# Fitting a nanobody to a Geobacteraceae PAS domain protein

The surface this nanobody covers belongs to a PAS domain-containing protein from Geobacteraceae. It takes in a strand near the N-terminus, a second strand, short stretches of helix and a loop containing proline, valine and glycine.

Target sequence: MSVIEVSEEIRRNFHLFWDNFPSAVTLVYKDRTIVEANTVALQQGYPVGTKCVELGEKKHHAGCRANVALREKKGVREVGYYDFLDKVIDGYWVPLAGSEDLYVHFGIDITDYAADRMFPAKAGSECDSCSCSCG

Starting nanobody: QVQLQESGGGLVQPGGSLRLSCAASGFTIGNSYMYWVRQAPEKGLEWVSVIIPEDGSTYYADSVKGRFTVSRDNAKNTLYLQMNSLKPEDAAQYYCAKVSYDSKTRLHSVRGQGTQVTVSS

Modelled complex:
């Protein structure tokens, strides 16, 4: 198990900027360990010190987007449909400047604003639902 | 040497109450995120509650909100989970966990061995 170090300054600044943000925000180490969580994230059960994959079915964090953000040292944004939630999430992975190992992650639920084409047909759906072409 | 020891589990009837204790040594619980989590035989680990080091705020999973209360006694260095109105689905091994940073800013996560709660008529 690798040692995770996060300076007091980084932890303090995370809470300074994000504790009043109205959606869940996590500070995440490159191995996907949650190392800090804002107030909303704590309220929604994002336990600090746990990898998202270890929480079973209730918590999901995208893996390859975080790798891109860390490798390229640039924020990544991806809007996606998450079938286990039936939601369209505007997701963000934002690496900390001067860090190779840490990123901020959050998603904004934009389901109410999403176009119909952003909801792929579920398995067994009728061919007439969206842009079905099952012939 | 950080250690956590849960106790207070047992057999209880539906609608009954139990109080779990978690005795901590090697650190001060008031300075740490302290969690209760549980695991039923066919399920993964489920978060139950947290108490925050700064202001002592508490948060709960929806499944237990209004029935369970987490608290701490800093003088005894002990975390508690008061469980009221117990249901069969609350039967599980219950663990307390500590997450904190040490003096070298290294993240530590420690969990006890757990205590069993059984709910049956």
């Amino acid at each position: 198990m690798s040692v995770i170090e996060v300076s007091e300054e980084i932890r303090r600044n995370f809470h300074l900027f994000w504790d009043n943000f109205p959606s869940a925000v996590t500070l995440v180490y490159k191995d996907r360990t949650i190392v800090e969580a804002n107030t909303v994230a704590l309220q929604q059960g994002y336990p600090v010190g746990t990898k998202c994959v270890e929480l079973g079915e209730k918590k999901h964090h995208a893996g390859c987007r975080a790798n891109v953000a860390l490798r390229e040292k640039k924020g990544v944004r991806e809007v996606g449909y998450y079938d286990f939630l039936d939601k369209v999430i505007d997701g963000y992975w934002v690496p900390l400047a001067g860090s190779e190992d840490l990123y901020v992650h959050f998603g904004i639920d934009i389901t109410d604003y999403a176009a119909d084409r952003m909801f792929p047909a579920k398995a067994g759906s009728e061919c007439d639902s969206c842009s079905c072409s099952c012939g | 040497q950080v250690q956590l020891q849960e106790s207070g589990g047992g057999l209880v009837q539906p609608g009954g109450s139990l109080r779990l204790s978690c005795a901590a040594s090697g650190f001060t619980i008031g300075n740490s995120y302290m969690y209760w989590v549980r695991q039923a035989p066919e399920k993964g680990l489920e978060w139950v509650s947290v108490i925050i080091p700064e202001d002592g705020s508490t948060y709960y999973a929806d499944s237990v909100k209004g029935r369970f209360t987490v608290s701490r006694d800093n003088a005894k260095n002990t975390l508690y989970l008061q469980m009221n109105s117990l249901k069969p689905e609350d039967a599980a091994q219950y663990y307390c966990a500590k997450v904190s940073y040490d003096s070298k800013t290294r993240l530590h996560s420690v969990r006890g061995q757990g205590t069993q709660v059984t709910v049956s008529s």

All structures and binding effects here come from computation, not experiment. Residues are numbered sequentially along each chain, rather than by an antibody scheme. Every change is made to the nanobody, on the best design so far.

## 1. Tyr101→Gln + Leu107→Ser

In CDR3, Tyr101 rests against target Val6 and Arg11 and hydrogen-bonds to the Val35 backbone. The binder's Leu107 lies against target Ile4, their backbones hydrogen-bonded. Checked in silico, the pair looks like a downgrade. No reliable binding pose emerges. The smaller, polar side chains may give up useful packing, though either could be responsible.

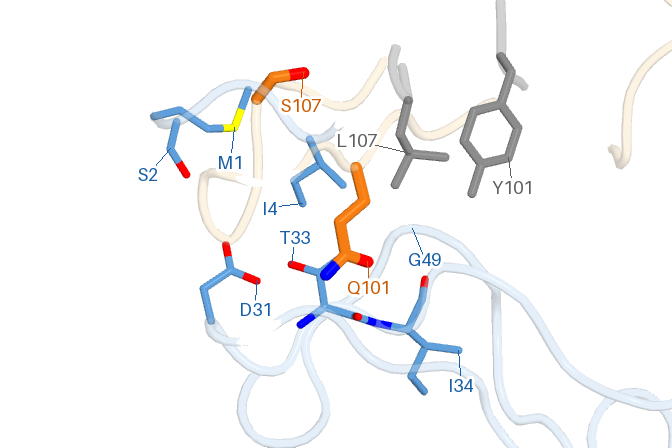
Tyr101→Gln + Leu107→Ser overlaid on the earlier pose, with old side chains gray, new ones orange and target residues, including Ile4 and Ile34, blue. Dashes in these pictures mark polar contacts in a single prediction; some don't hold up in repeat predictions, and the text doesn't count them.

## 2. Thr105→Asn

Thr105 in CDR3 pairs its backbone with target Val6 and touches Ser7. This mutant is predicted to bind far better than the start. Asparagine keeps those contacts, packs against target Val6 and adds a hydrogen bond to Arg11, probably because its amide reaches farther than threonine's hydroxyl. The change is carried forward.

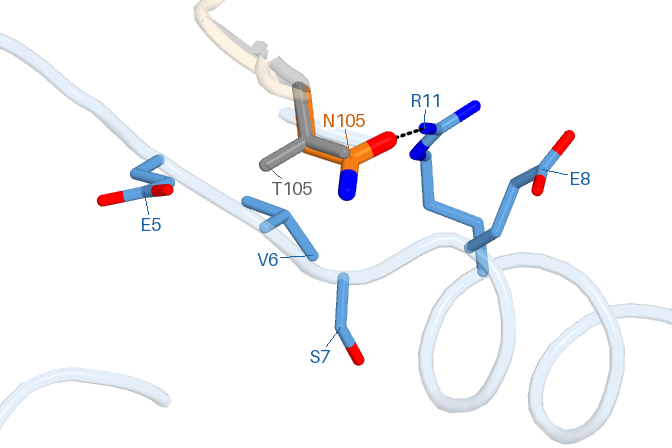
Thr105→Asn beside target Val6, Ser7 and Arg11.

## 3. Tyr35→Trp + Asn105→His

Tyr35 in CDR1 sits against target Pro47 and Val48, hydrogen-bonding to the latter's backbone, while Asn105 holds target Val6, Ser7 and Arg11. Given both changes, expected binding is greatly diminished. The mutant cannot be placed with confidence. Either bulkier side chain might disrupt a closely fitted hydrogen bond.

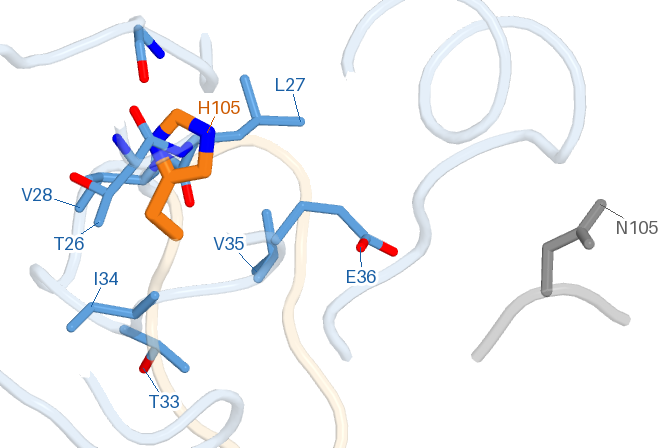
Asn105→His overlaid on the earlier pose, with target Thr33, Ile34, Val35 and Glu36.

## 4. Tyr59→Thr + Ser109→Glu

Tyr59 in CDR2 covers the target's helical Leu42 and Gln43, and Ser109 in CDR3 nestles against target Gly49, bonding to its backbone. Modelled binding is diminished by the pair. Threonine reaches only target Gln43, and glutamate loses the hydrogen bond. Both losses could matter, despite a new contact between binder Leu107 and target Val35.

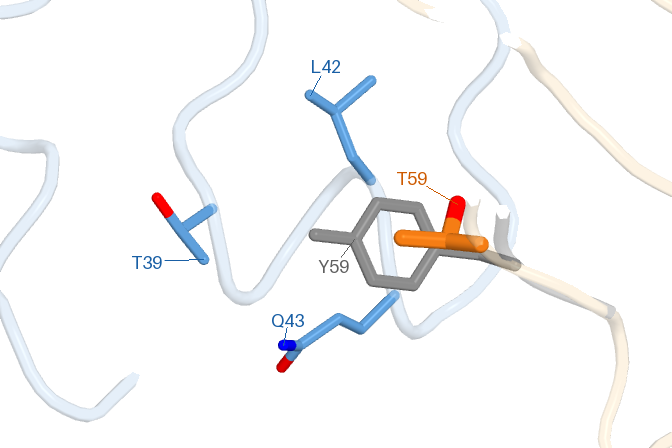
Tyr59→Thr beside target Thr39, Leu42 and Gln43.

## 5. Ile52→Arg

Ile52 in CDR2 only grazes target Leu42. Predicted affinity falls below the best design so far. Arginine brushes target Thr39 and Leu42, perhaps bringing a charge to the interface with nothing to compensate it.

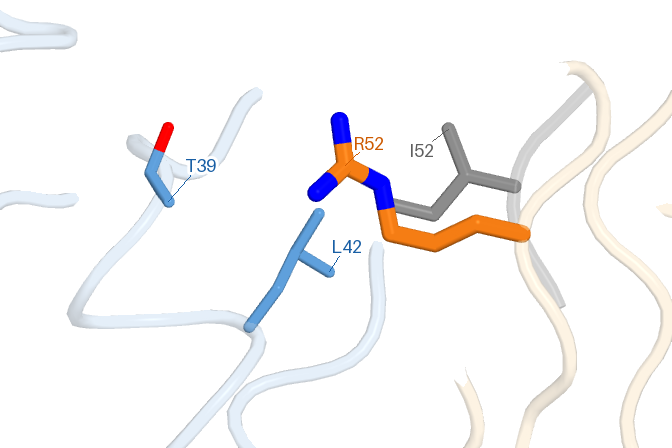
Ile52→Arg near target Thr39 and Leu42.

## 6. Asn105→Lys

Asn105 hydrogen-bonds to target Arg11 and the Val6 backbone. In silico, lysine looks like a step down. It keeps the backbone pairing and forms a salt bridge with target Glu8, but puts a positive charge beside Arg11. That repulsion and the lost hydrogen bond probably outweigh the gain.

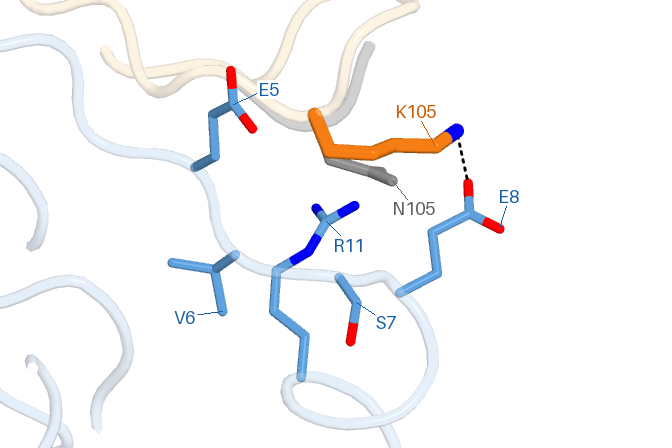
Asn105→Lys with target Val6, Glu8 and Arg11.

## 7. Tyr35→Leu + Arg106→Ser

Tyr35 grips target Pro47 and Val48, and Arg106 in CDR3 leans on target Val3. The mutant is computed to be a far worse binder than the best design so far. Leucine retains only target Pro47, serine skims the N-terminal strand, and the pose shifts. Losing tyrosine's hydrogen bond is a plausible cause, but the two effects cannot be separated.

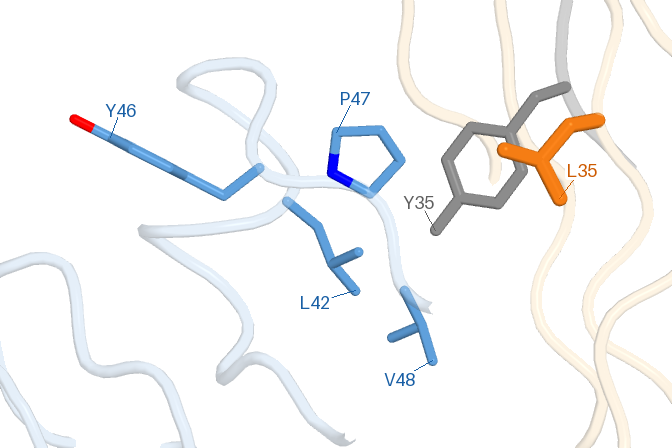
Tyr35→Leu beside target Pro47 and Val48.

## 8. Arg106→Lys

Arg106 rests on target Val3. Given lysine, expected binding is essentially unaltered. The new residue touches target Val3 and Glu5, suggesting that another long, positive side chain serves equally well. The design keeps arginine.

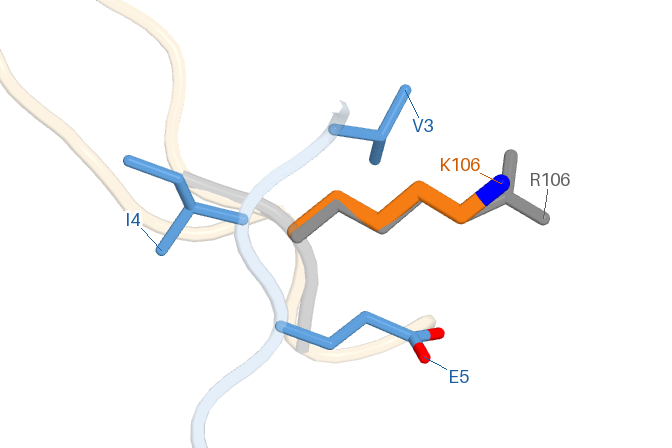
Arg106→Lys along target Val3, Ile4 and Glu5.

## 9. Ile52→Leu + Tyr101→Leu

Ile52 lightly contacts target Leu42, whereas Tyr101 engages target Val6, Arg11 and Val35. Predicted binding is sharply reduced by the two leucines. There is no dependable pose to inspect. Tyrosine's missing ring and hydroxyl are the likelier cause, although that change is not isolated.

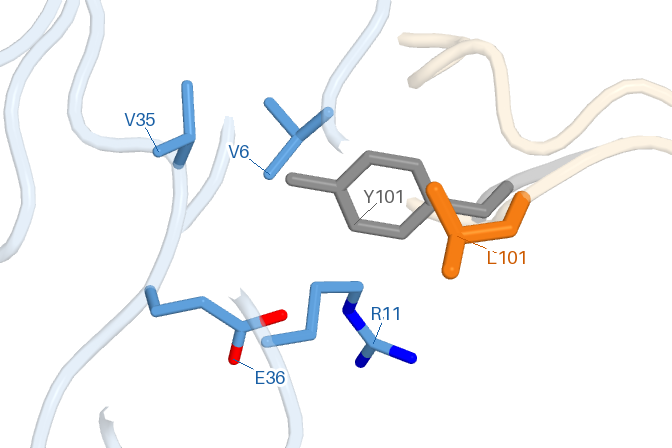
Tyr101→Leu with target Val6, Arg11 and Val35.

## 10. Tyr33→Ala + Val99→Met

Tyr33 in CDR1 lies on target Leu42, and Val99 in CDR3 meets target Val48 and Gly49. Computed affinity drops relative to the best design so far. Alanine makes no lasting contact, while methionine keeps valine's partners. Lost aromatic packing, crowding at the loop or both could explain it.

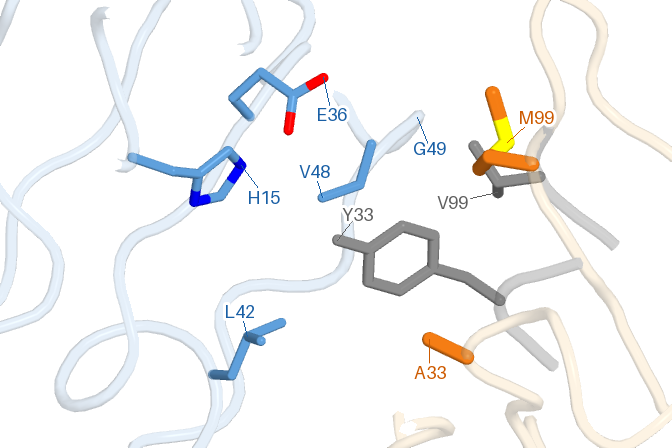
Tyr33→Ala + Val99→Met with target Leu42, Val48 and Gly49.

## 11. Tyr59→Thr

Tyr59, which spans target Leu42 and Gln43, now changes alone. The computation marks it as a downgrade. Threonine again loses target Leu42, and a new contact between binder Leu45 and target Glu54 apparently does not make up for it.

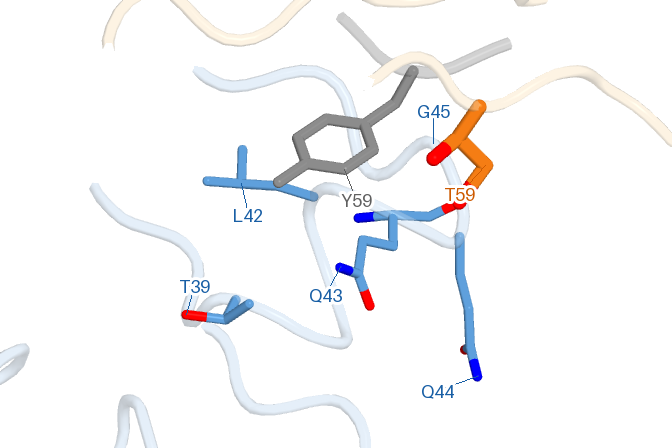
Tyr59→Thr near target Leu42, Gln43 and Gln44.

## 12. Tyr59→Asn

The same tyrosine over target Leu42 and Gln43 becomes an amide. This mutant is predicted to bind worse than the best design so far. Like threonine, asparagine touches only target Gln43, suggesting that small polar residues cannot replace the ring's broad surface.

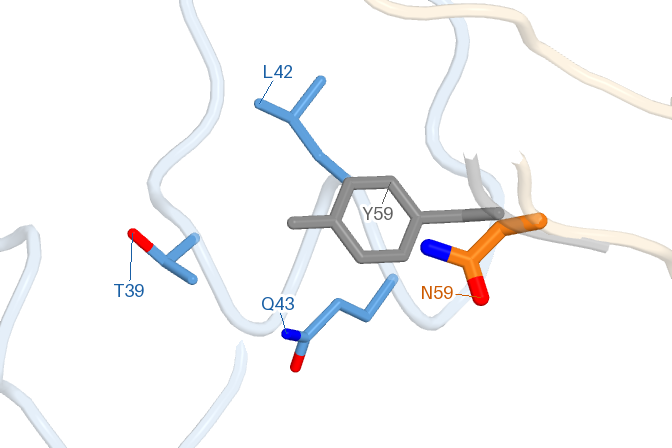
Tyr59→Asn beside target Thr39, Leu42 and Gln43.

## 13. Ile52→Arg + Val99→Ala

Ile52 sits at the edge of target Leu42, and Val99 presses on target Val48 and Gly49. Given both changes, expected binding improves. Arginine now packs against target Leu42, alanine touches only Val48, and binder Leu107 gains target Val35. Since Ile52→Arg alone was unfavorable, alanine probably drives the gain, perhaps by letting CDR3 settle against the target. Both changes are carried forward.

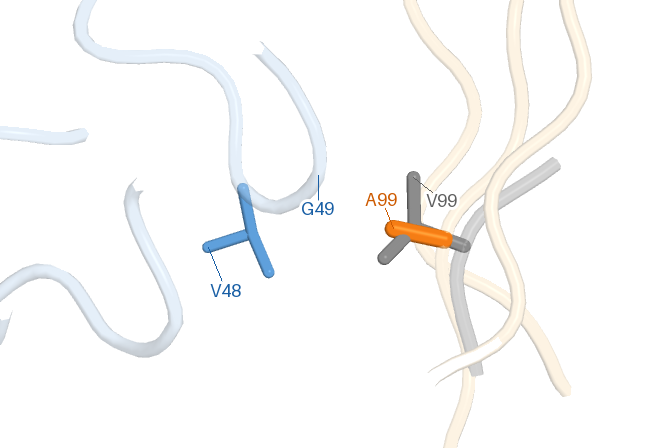
Val99→Ala facing target Val48 and Gly49.

## 14. Ala99→Glu + Ser109→Leu

Ala99 touches target Val48, and Ser109 bonds to the backbone of target Gly49. Modelled binding is severely weakened by this pair. No convincing pose is found, but both replacements add bulk where space appears tight, and glutamate also brings a charge toward a nonpolar surface.

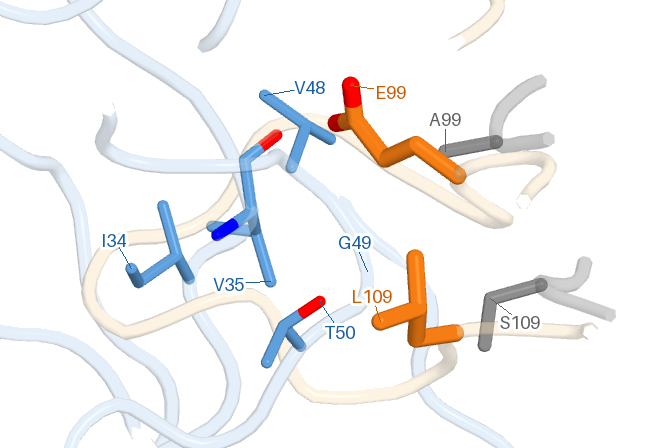
Ala99→Glu + Ser109→Leu overlaid on the earlier pose, with target Val48, Gly49 and Thr50.

## 15. Ser109→Leu

Ser109, the hydrogen-bond partner of target Gly49, changes by itself. Predicted affinity falls far below the best design so far. The pose is again uncertain, so this change suffices for a large loss. Leucine has no hydroxyl and is probably too big to sit against the glycine.

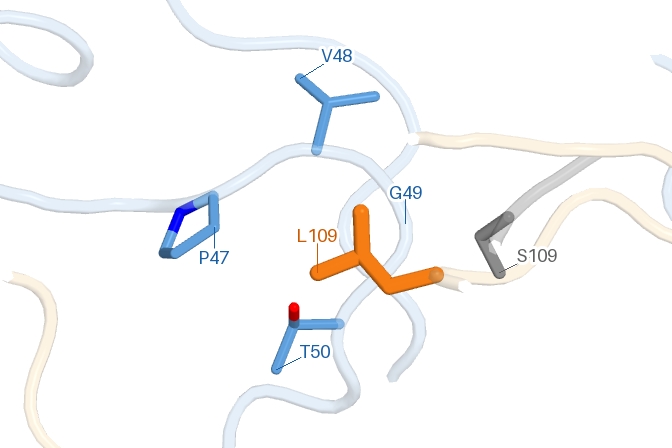
Ser109→Leu overlaid on the earlier pose, beside target Pro47 through Thr50.

## 16. Arg106→Lys

Arg106 still lies against target Val3 in the updated design. Checked in silico, the swap looks like a wash. Lysine keeps that contact, presumably through its similar hydrocarbon stem. Arginine stays.

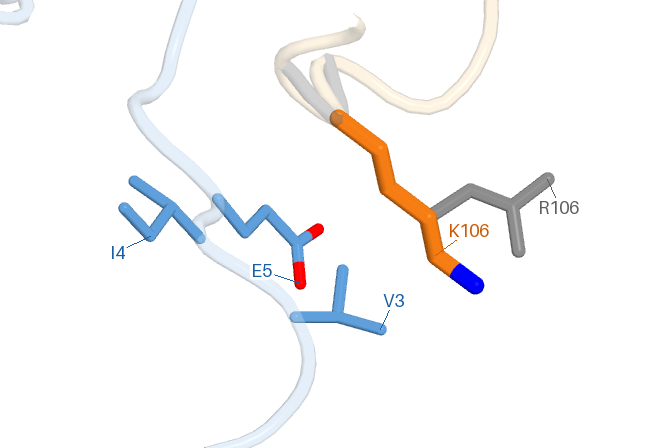
Arg106→Lys beside target Val3, Ile4 and Glu5.

## 17. Arg52→Ile + Thr58→Ile

Arg52 packs against target Leu42, while Thr58 in CDR2 has no stable target contact. The mutant is predicted to bind better than the best design so far. The restored Ile52 rests on target Leu42, and binder Ile58 stays off the interface. A hydrophobic partner for leucine would fit mutant 5, but an indirect effect of Ile58 cannot be excluded. Both changes are kept.

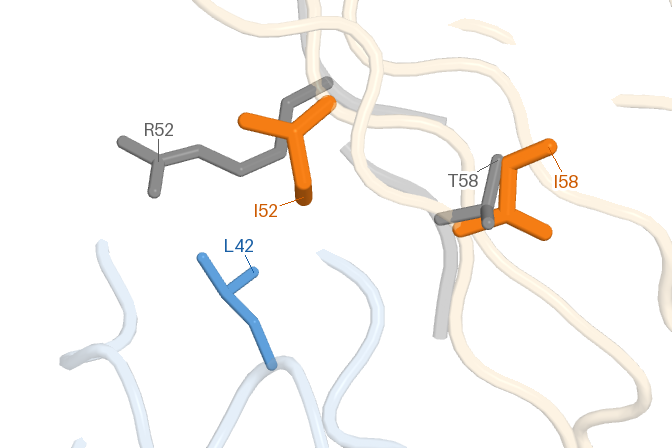
Arg52→Ile + Thr58→Ile with target Leu42.

## 18. Asp55→Ser

Asp55 in CDR2 makes no persistent contact with the target. Given serine, expected binding is about the same. Serine also stays clear, which fits the outcome, although binder Trp47 picks up target Gln43. The change is not retained.

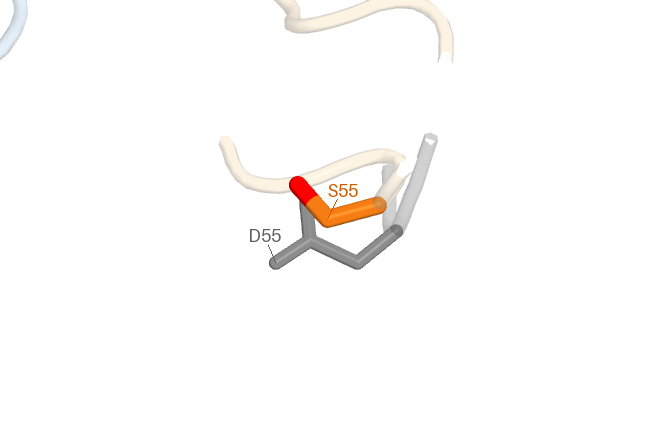
Asp55→Ser, with no target residue near enough to draw.

## What this target wants from a binder

The best design overall is mutant 17, predicted to bind far better than the start, with a confidently modelled interface. Its net changes are Thr58→Ile + Val99→Ala + Thr105→Asn.

Final nanobody: QVQLQESGGGLVQPGGSLRLSCAASGFTIGNSYMYWVRQAPEKGLEWVSVIIPEDGSIYYADSVKGRFTVSRDNAKNTLYLQMNSLKPEDAAQYYCAKASYDSKNRLHSVRGQGTQVTVSS

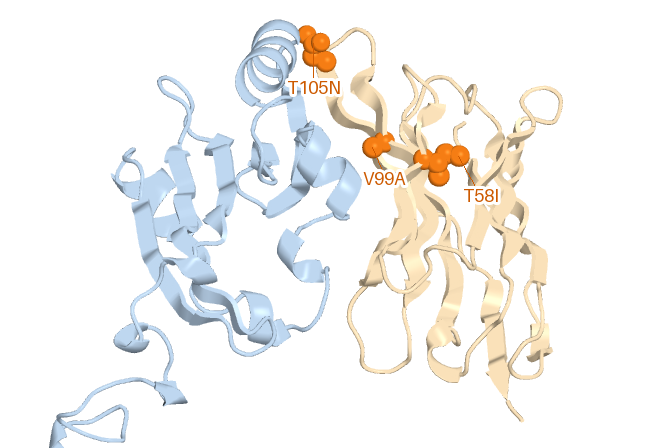
The final complex, with the target pale blue, the binder pale orange and side chains that differ from the start as orange spheres.

The predictions favor a CDR3 that pairs with the target's N-terminal strand, using the backbones of Asn105 and Leu107 to hold target Val6 and Ile4. Binder position 105 does best with a neutral amide that can bond to target Arg11, while 106 accepts arginine or lysine. Facing target Val48 and Gly49, small residues are favored: alanine at 99 and a hydrogen-bonding serine at 109.

Around these, the binder's Tyr35 and Tyr101 combine ring packing with hydrogen bonds to the target backbone, and Tyr33, Ile52 and Tyr59 cover the target helix at Leu42 and Gln43. Of these tyrosines, only Tyr59 is tested alone. Framework Leu45 and Trp47 extend the interface but are never varied.

The predictions argue against a positive charge beside target Arg11, bulk against target Gly49, and trading the interface tyrosines for smaller side chains.